Shaping a minibinder against yeast nicotinamidase

A histidine on a loop of Saccharomyces cerevisiae nicotinamidase marks the site studied here. Beside it runs a helix bearing both nonpolar and acidic side chains. All structures and binding outcomes below are predicted by computation, not measured in a laboratory.

Target sequence: MKTLIVVDMQNDFISPLGSLTVPKGEELINPISDLMQDADRDWHRIVVTRDWHPSRHISFAKNHKDKEPYSTYTYHSPRPGDDSTQEGILWPVHCVKNTWGSQLVDQIMDQVVTKHIKIVDKGFLTDREYYSAFHDIWNFHKTDMNKYLEKHHTDEVYIVGVALEYCVKATAISAAELGYKTTVLLDYTRPISDDPEVINKVKEELKAHNINVVDK

Starting binder, 63 residues: MSEEEYLKELLKEIEKLKEMFAAGEDFDLEKHEDFMYEMKEKFPDDAEWIATVFYALLIRRQR

Folding the sequences together gives this model.
């Protein structure tokens, strides 16, 4: 059974008025809406994901003394007695739960309502980053994504949305690691970066995980 | 109730909600809590989904 996963089509990422607008992200609204309605794709299920952050989320630069948005940050494991770390990025405040910024863009939300589409929220635990719609960056906390996919007998996942090099990539890798036949529809994604080398590195990383990267 | 009947009733309630917002009906805190309580009893597996839909419709109207 095929499931389409639509990653983070939210106002803060897609709207020109958003706090963390993905370049050319607004161009995805109509193509993704059409893809969700395309009977020839034979979607057994569609899932939409949302970044859904408390205002004090650890990934927000504002919540750290003397840190700027887009700066590097060493994340520490949230488990007591675990000294492991991961390098990451601090962000502008974005997708704060129950705000305009965290809402799905209207056209995608209309599909959610009409088709009773499953919504998976991520990033609601204050002390850890997710990116992946399946779990946090430590793989300690799991969302309900995999339970939903198993319940509906998913064999293949197709992944679209924003941002290619963050939530899209991480979600695709998690799906592949869980054993799903995974495809990223590249033309239905947009990166934050304009650097072609970042895009090429993402494509190579996806292929290294046996993820199909196709344009359409 | 069959899955098909459950979905039909859920979408019927959502259409009612859309009509209420289109008519400019106000939802104060008490009315919101009463609505969500009723929906949670009728549709226990979709309480979060309904809350999300309600809030999305509310935010859209305020803009």
């Amino acid at each position: 059974m095929k499931t389409l996963i639509v990653v983070d089509m939210q106002n803060d990422f897609i709207s020109p008025l958003g706090s963390l607008t993905v370049p050319k992200g607004e161009e995805l609204i109509n193509p993704i809406s059409d893809l969700m309605q395309d009977a020839d794709r034979d979607w057994h299920r569609i899932v939409v994901t949302r970044d859904w952050h408390p205002s004090r989320h650890i990934s927000f630069a504002k919540n750290h003394k003397d840190k700027e948005p887009y700066s590097t940050y060493t994340y520490h494991s949230p488990r007591p007695g675990d000294d492991s770390t991961q390098e990451g990025i601090l962000w502008p405040v974005h997708c704060v739960k129950n705000t305009w910024g965290s809402q799905l863009v209207d056209q995608i939300m209309d599909q959610v309502v009409t088709k009773h589409i499953k919504i998976v929220d991520k990033g609601f635990l204050t002390d850890r980053e997710y990116y992946s719609a399946f779990h946090d960056i430590w793989n300690f906390h799991k969302t309900d994504m995999n339970k939903y996919l198993e319940k509906h007998h998913t064999d293949e996942v197709y992944i679209v949305g924003v941002a290619l090099e963050y939530c899209v990539k991480a979600t695709a890798i998690s799906a592949a690691e869980l054993g799903y036949k995974t495809t990223v529809l590249l033309d239905y994604t947009r990166p934050i970066s304009d650097d072609p080398e970042v895009i090429n590195k993402v494509k190579e990383e996806l292929k290294a995980h046996n993820i199909n990267v196709v344009d359409k | 109730m069959s899955e098909e009947e459950y979905l039909k009733e859920l979408l019927k309630e959502i259409e009612k909600l859309k009509e209420m917002f289109a008519a400019g009906e106000d939802f104060d805190l008490e009315k919101h809590e009463d609505f969500m309580y009723e929906m949670k009893e009728k549709f226990p597996d979709d309480a979060e989904w309904i809350a999300t839909v309600f809030y999305a419709l509310l935010i859209r109207r305020q803009r």

At the start, binder Leu7, Leu10, Asp46 and Trp49 surround that histidine, target His116, while the binder's third helix extends across target Val113 and Met109 toward Asp106. Each round makes mutations in the running best binder.

What happens with threonine in place of Asp46, glutamine in place of Trp49 and valine in place of Arg63? Predicted binding is greatly reduced. Originally, Asp46 hydrogen-bonds to target His116, Trp49 rests against target Val112, Val113 and His116, and Arg63 meets target Trp100 and Asp106. The mutant cannot be placed reliably, and no one mutation can be blamed.

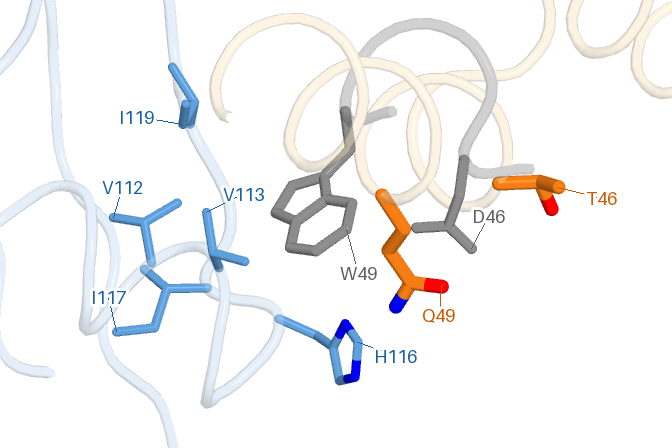
Glutamine in place of Trp49 and threonine in place of Asp46, with old side chains gray, new ones orange, and target residues, including Val113 and His116, blue. Dashes in these pictures mark polar contacts in a single prediction; some don't hold up in repeat predictions, and the text doesn't count them.

How does glutamate in place of Trp49 fare alone? It scores far below the start, with no dependable bound position. Besides its packing, this third-helix tryptophan donates a hydrogen bond to the backbone of target Ile117. Glutamate cannot, and its charge probably suits the nonpolar patch poorly.

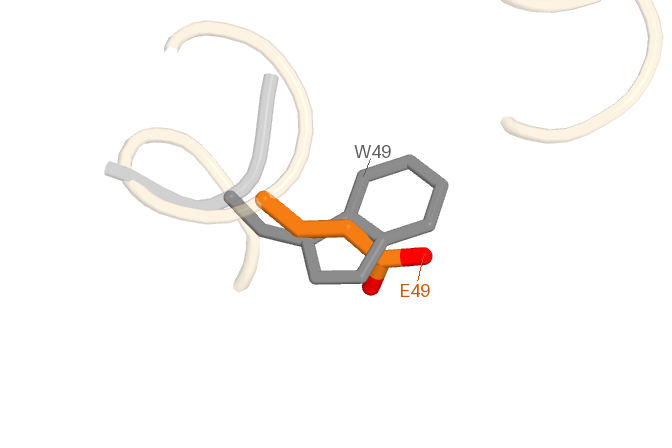
Glutamate in place of Trp49, with the old binder overlaid on the new pose.

What about asparagine in place of Trp49, tryptophan in place of Val53 and asparagine in place of Tyr55? By the model, this design is far less likely to bind. The original third-helix residues reach from target His116 past Met109 to Asn98. Placement becomes uncertain, so no new contacts can be read.

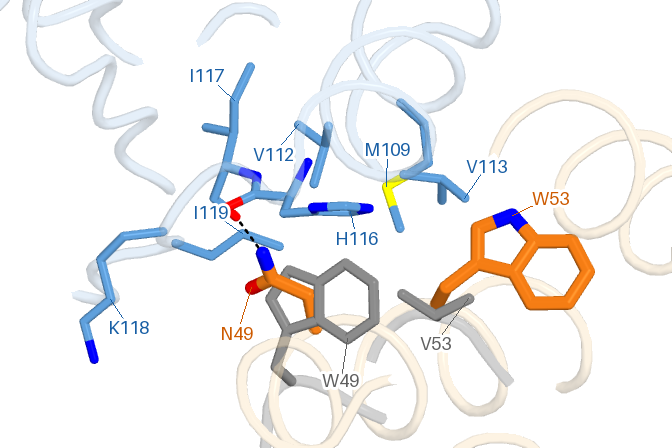
Asparagine in place of Trp49 and tryptophan in place of Val53, with target Met109, Val113 and His116.

What does leucine in place of Trp49 do? It is predicted to weaken binding sharply, leaving no trustworthy pose. Leucine is nonpolar but lacks the broad ring and its hydrogen-bond donor, which suggests that greasiness alone is insufficient here.

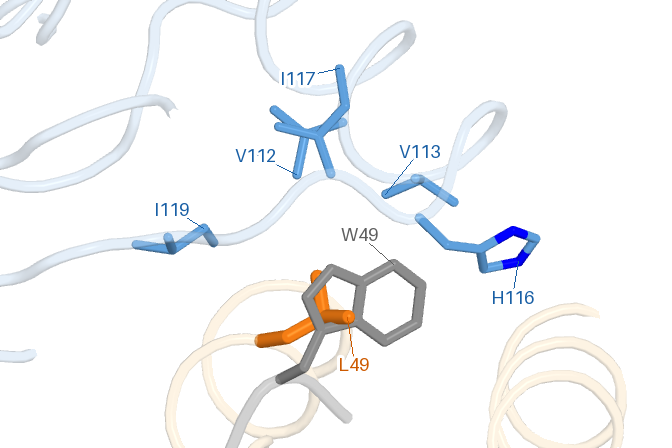
Leucine in place of Trp49, with target Val112, Val113, His116 and Ile117.

What follows from serine in place of His32 and asparagine in place of Tyr55? Predicted binding is greatly improved, and this becomes the running best. Position 32, in the second helix, makes no lasting target contact either way. Tyr55 lies against target Asn98 and Gln103 and hydrogen-bonds to the Asn98 backbone, whereas the smaller asparagine only grazes that loop. The contacts do not explain the gain, and neither mutation can claim it alone.

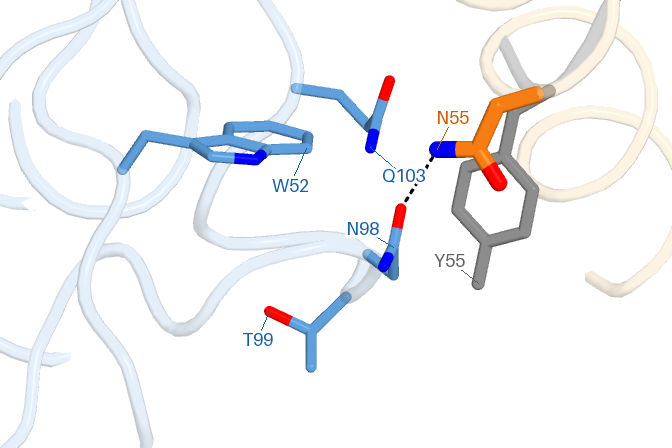
Asparagine in place of Tyr55, with target Trp52, Asn98 and Gln103.

How does a round with aspartate in place of Glu3, tryptophan in place of Leu11 and valine in place of Ala56 turn out? It scores far below the running best. The binder shifts, and position 3 trades its salt bridge with target Arg45 for one with Lys151. Trp11 only brushes the target, while Val56 still meets target Met109. Despite new contacts elsewhere, Leu7 leaves target His116, Ile59 leaves target Trp100, and Trp49 loses its hydrogen bond. Added bulk may displace the helices.

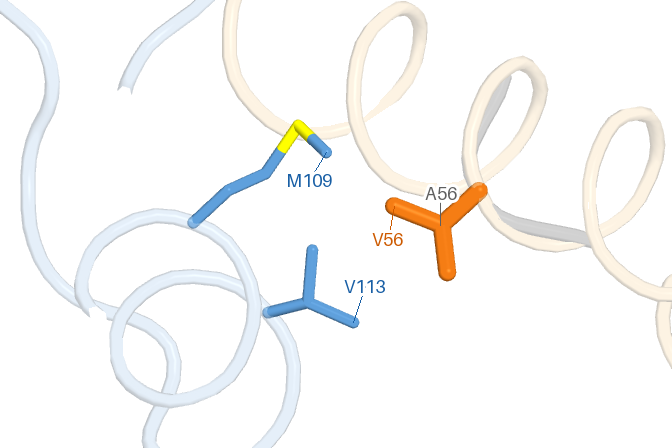
Valine in place of Ala56, with target Met109 and Val113 and the old binder overlaid on the new pose.

And valine in place of Trp49? Predicted binding is greatly reduced, and the binder finds no convincing position. This short, branched side chain probably cannot span the surface that tryptophan covers, and it offers no hydrogen bond.

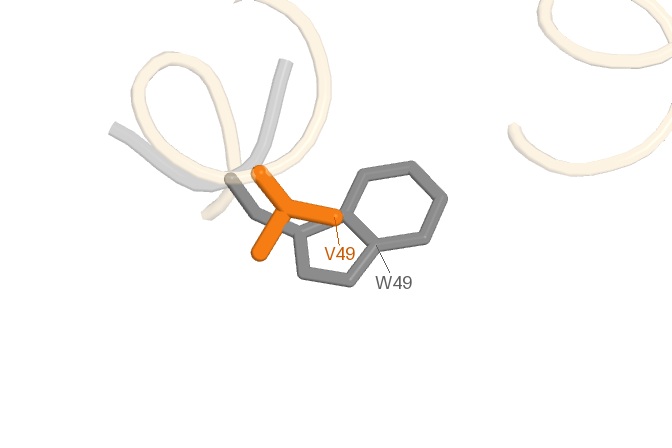
Valine in place of Trp49, with the old binder superimposed on the new pose.

What comes of methionine in place of Leu11? It scores slightly above the running best and is carried forward. From the first helix, leucine only skims target Val113 and Thr114. Methionine settles against target His116, plausibly because its flexible chain reaches farther.

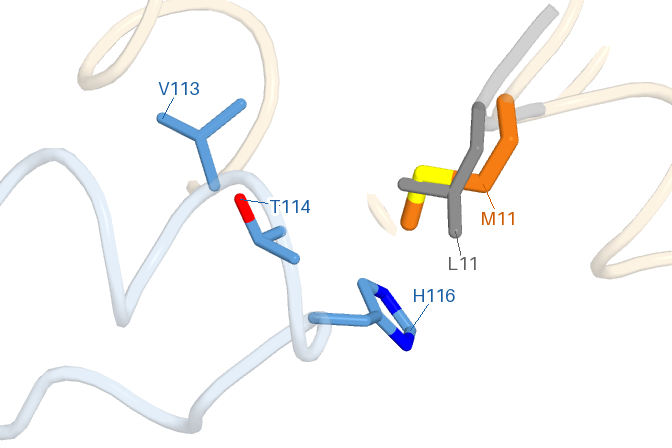
Methionine in place of Leu11, with target Val113, Thr114 and His116.

What about leucine in place of Met11, glutamate in place of Asp26 and methionine in place of Asn55? Together they are predicted to weaken binding. Leucine retains only a glancing touch on target His116, and loop position 26 stays out of the interface. Asn55, which by now hydrogen-bonds to target Gln103, gives way to a nonpolar contact with target Asn98. These losses may outweigh added packing by Trp49 and Val53.

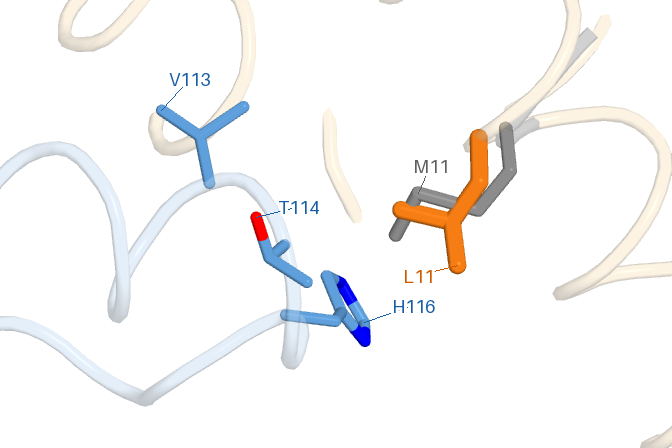
Leucine in place of Met11, with target Val113, Thr114 and His116.

How do asparagine in place of Asp28 and serine in place of Thr52 fare? Predicted binding is essentially unchanged, so neither is kept. Loop position 28 has no regular target partner. In the third helix, serine exchanges threonine's packing against target Ile119 for a hydrogen bond to target Arg50. Trp49 and Val53 gain packing while Arg63 leaves target Trp100, and these changes may cancel.

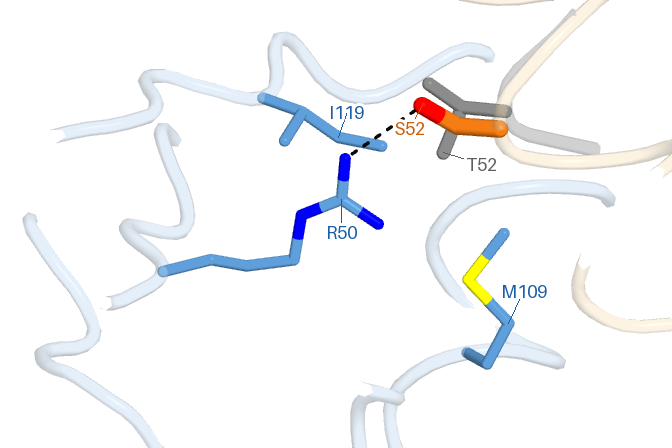
Serine in place of Thr52, with target Arg50, Met109 and Ile119.

What happens with isoleucine in place of Val53 and lysine in place of Arg60? The design is less likely to bind, by the model. Isoleucine reaches target Met109 as well as Val113. However, arginine forms salt bridges with target Asp106 and Asp110, and lysine keeps only the former. Asn55 also loses its hydrogen bond and Ala56 its packing. Arginine's broad charged group may fit the acidic pair better, though this round does not isolate it.

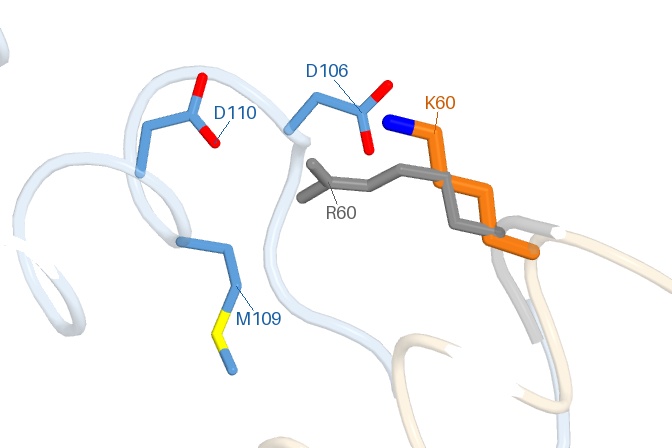
Lysine in place of Arg60, with target Asp106, Met109 and Asp110.

What results from serine in place of Ala51, serine in place of Thr52 and phenylalanine in place of Leu57? Predicted binding is improved, and all three enter the running best. Ser51, like the alanine, has no persistent target contact. Ser52 again bonds to target Arg50, and Trp49 gains packing against target Val112 and Ile119. Phe57 reaches target Val113, where leucine had no lasting contact. Since Ser52 also appears in a neutral round, the ring is a plausible contributor, but it is never tested alone.

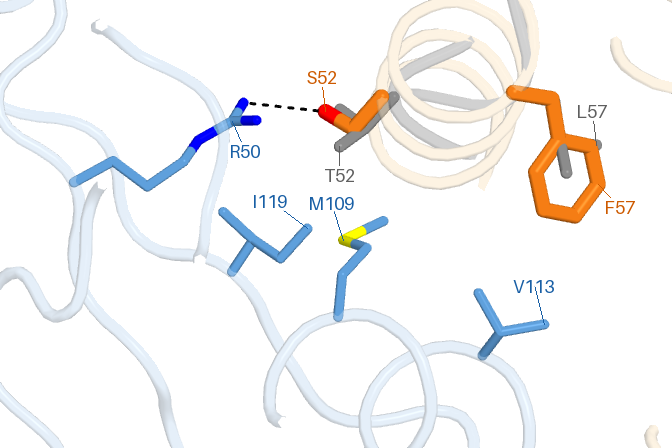
Serine in place of Thr52 and phenylalanine in place of Leu57, with target Arg50, Val113 and Ile119.

What do glutamine in place of Glu3 and threonine in place of Arg60 do? The pair scores below the running best. Neither neutral replacement holds on to the target, so their salt bridges to target Arg45, Asp106 and Asp110 disappear. Trp49 and Phe57 lose packing too. Charge pairing seems useful, although the two positions cannot be judged separately.

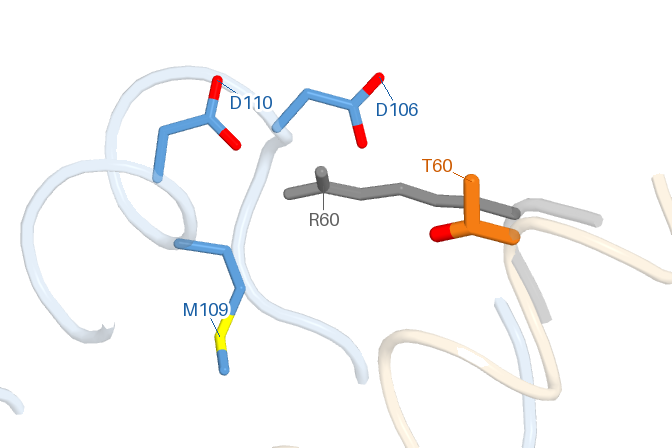
Threonine in place of Arg60, with target Asp106, Met109 and Asp110.

How about valine in place of Met11 and glutamine in place of Trp49? By the model, binding is far less likely. Valine merely brushes target His116. Glutamine touches target His116 and Ile119 and hydrogen-bonds to the backbone of Ile117 and Ile119, but loses target Val112 and Val113. Arg60 also loses some contact with target Asp106. Hydrogen bonds apparently do not make up for the missing nonpolar cover.

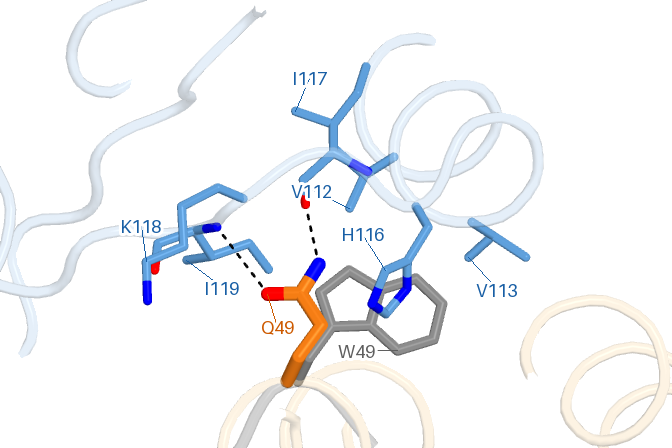
Glutamine in place of Trp49, with target Val112, Val113, His116, Ile117 and Ile119.

What follows from phenylalanine in place of Ser52, serine in place of Ala56 and glycine in place of Phe57? Predicted binding is greatly reduced. Phe52 swaps a hydrogen bond for packing against target Arg50, Leu104, Val112 and Ile119. Ser56 stays on target Met109 and adds a backbone hydrogen bond to target Gln103. Yet Gly57 and Val53 lose target Val113, and Trp49 loses packing. The new ring may crowd the tryptophan, and glycine may loosen the helix.

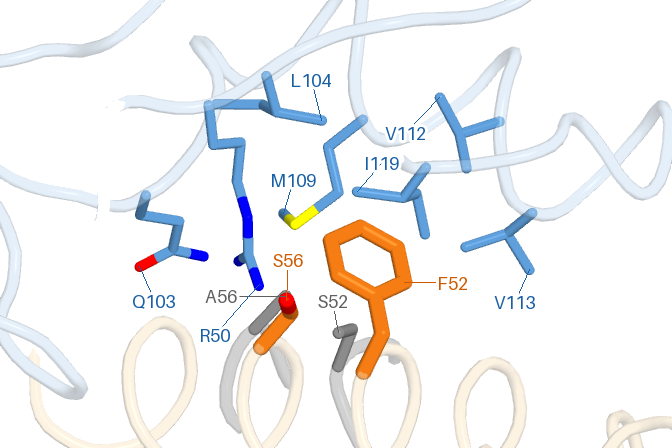
Phenylalanine in place of Ser52 and serine in place of Ala56, with target Arg50, Gln103, Met109 and Ile119.

The best design overall scores far above the start and has a confidently predicted interface. It carries Met11, Ser32, Ser51, Ser52, Asn55 and Phe57.

Its sequence: MSEEEYLKELMKEIEKLKEMFAAGEDFDLEKSEDFMYEMKEKFPDDAEWISSVFNAFLIRRQR

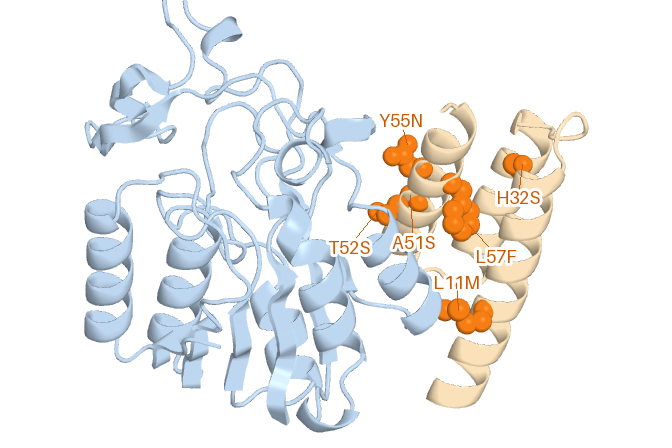
The final complex, with the target pale blue, the binder pale orange and side chains that differ from the start as orange spheres.

The predictions favor, most clearly, tryptophan at binder position 49, covering target Val112, Val113, His116 and Ile119 while bonding to the Ile117 backbone. Binder Leu7, Leu10, Asp46 and the slightly preferred Met11 complete the histidine's surroundings. Evidence elsewhere comes from contacts and combined mutations. It favors nonpolar Val53, Ala56 and Phe57 over target Met109 and Val113, small polar residues at 52 and 55 facing target Arg50 and Gln103, and arginine at 60 beside target Asp106 and Asp110. The predictions argue against smaller replacements for Trp49, whether polar or nonpolar, and more tentatively against added bulk at 52 or 56, glycine at 57, and removing the charges at 3 and 60.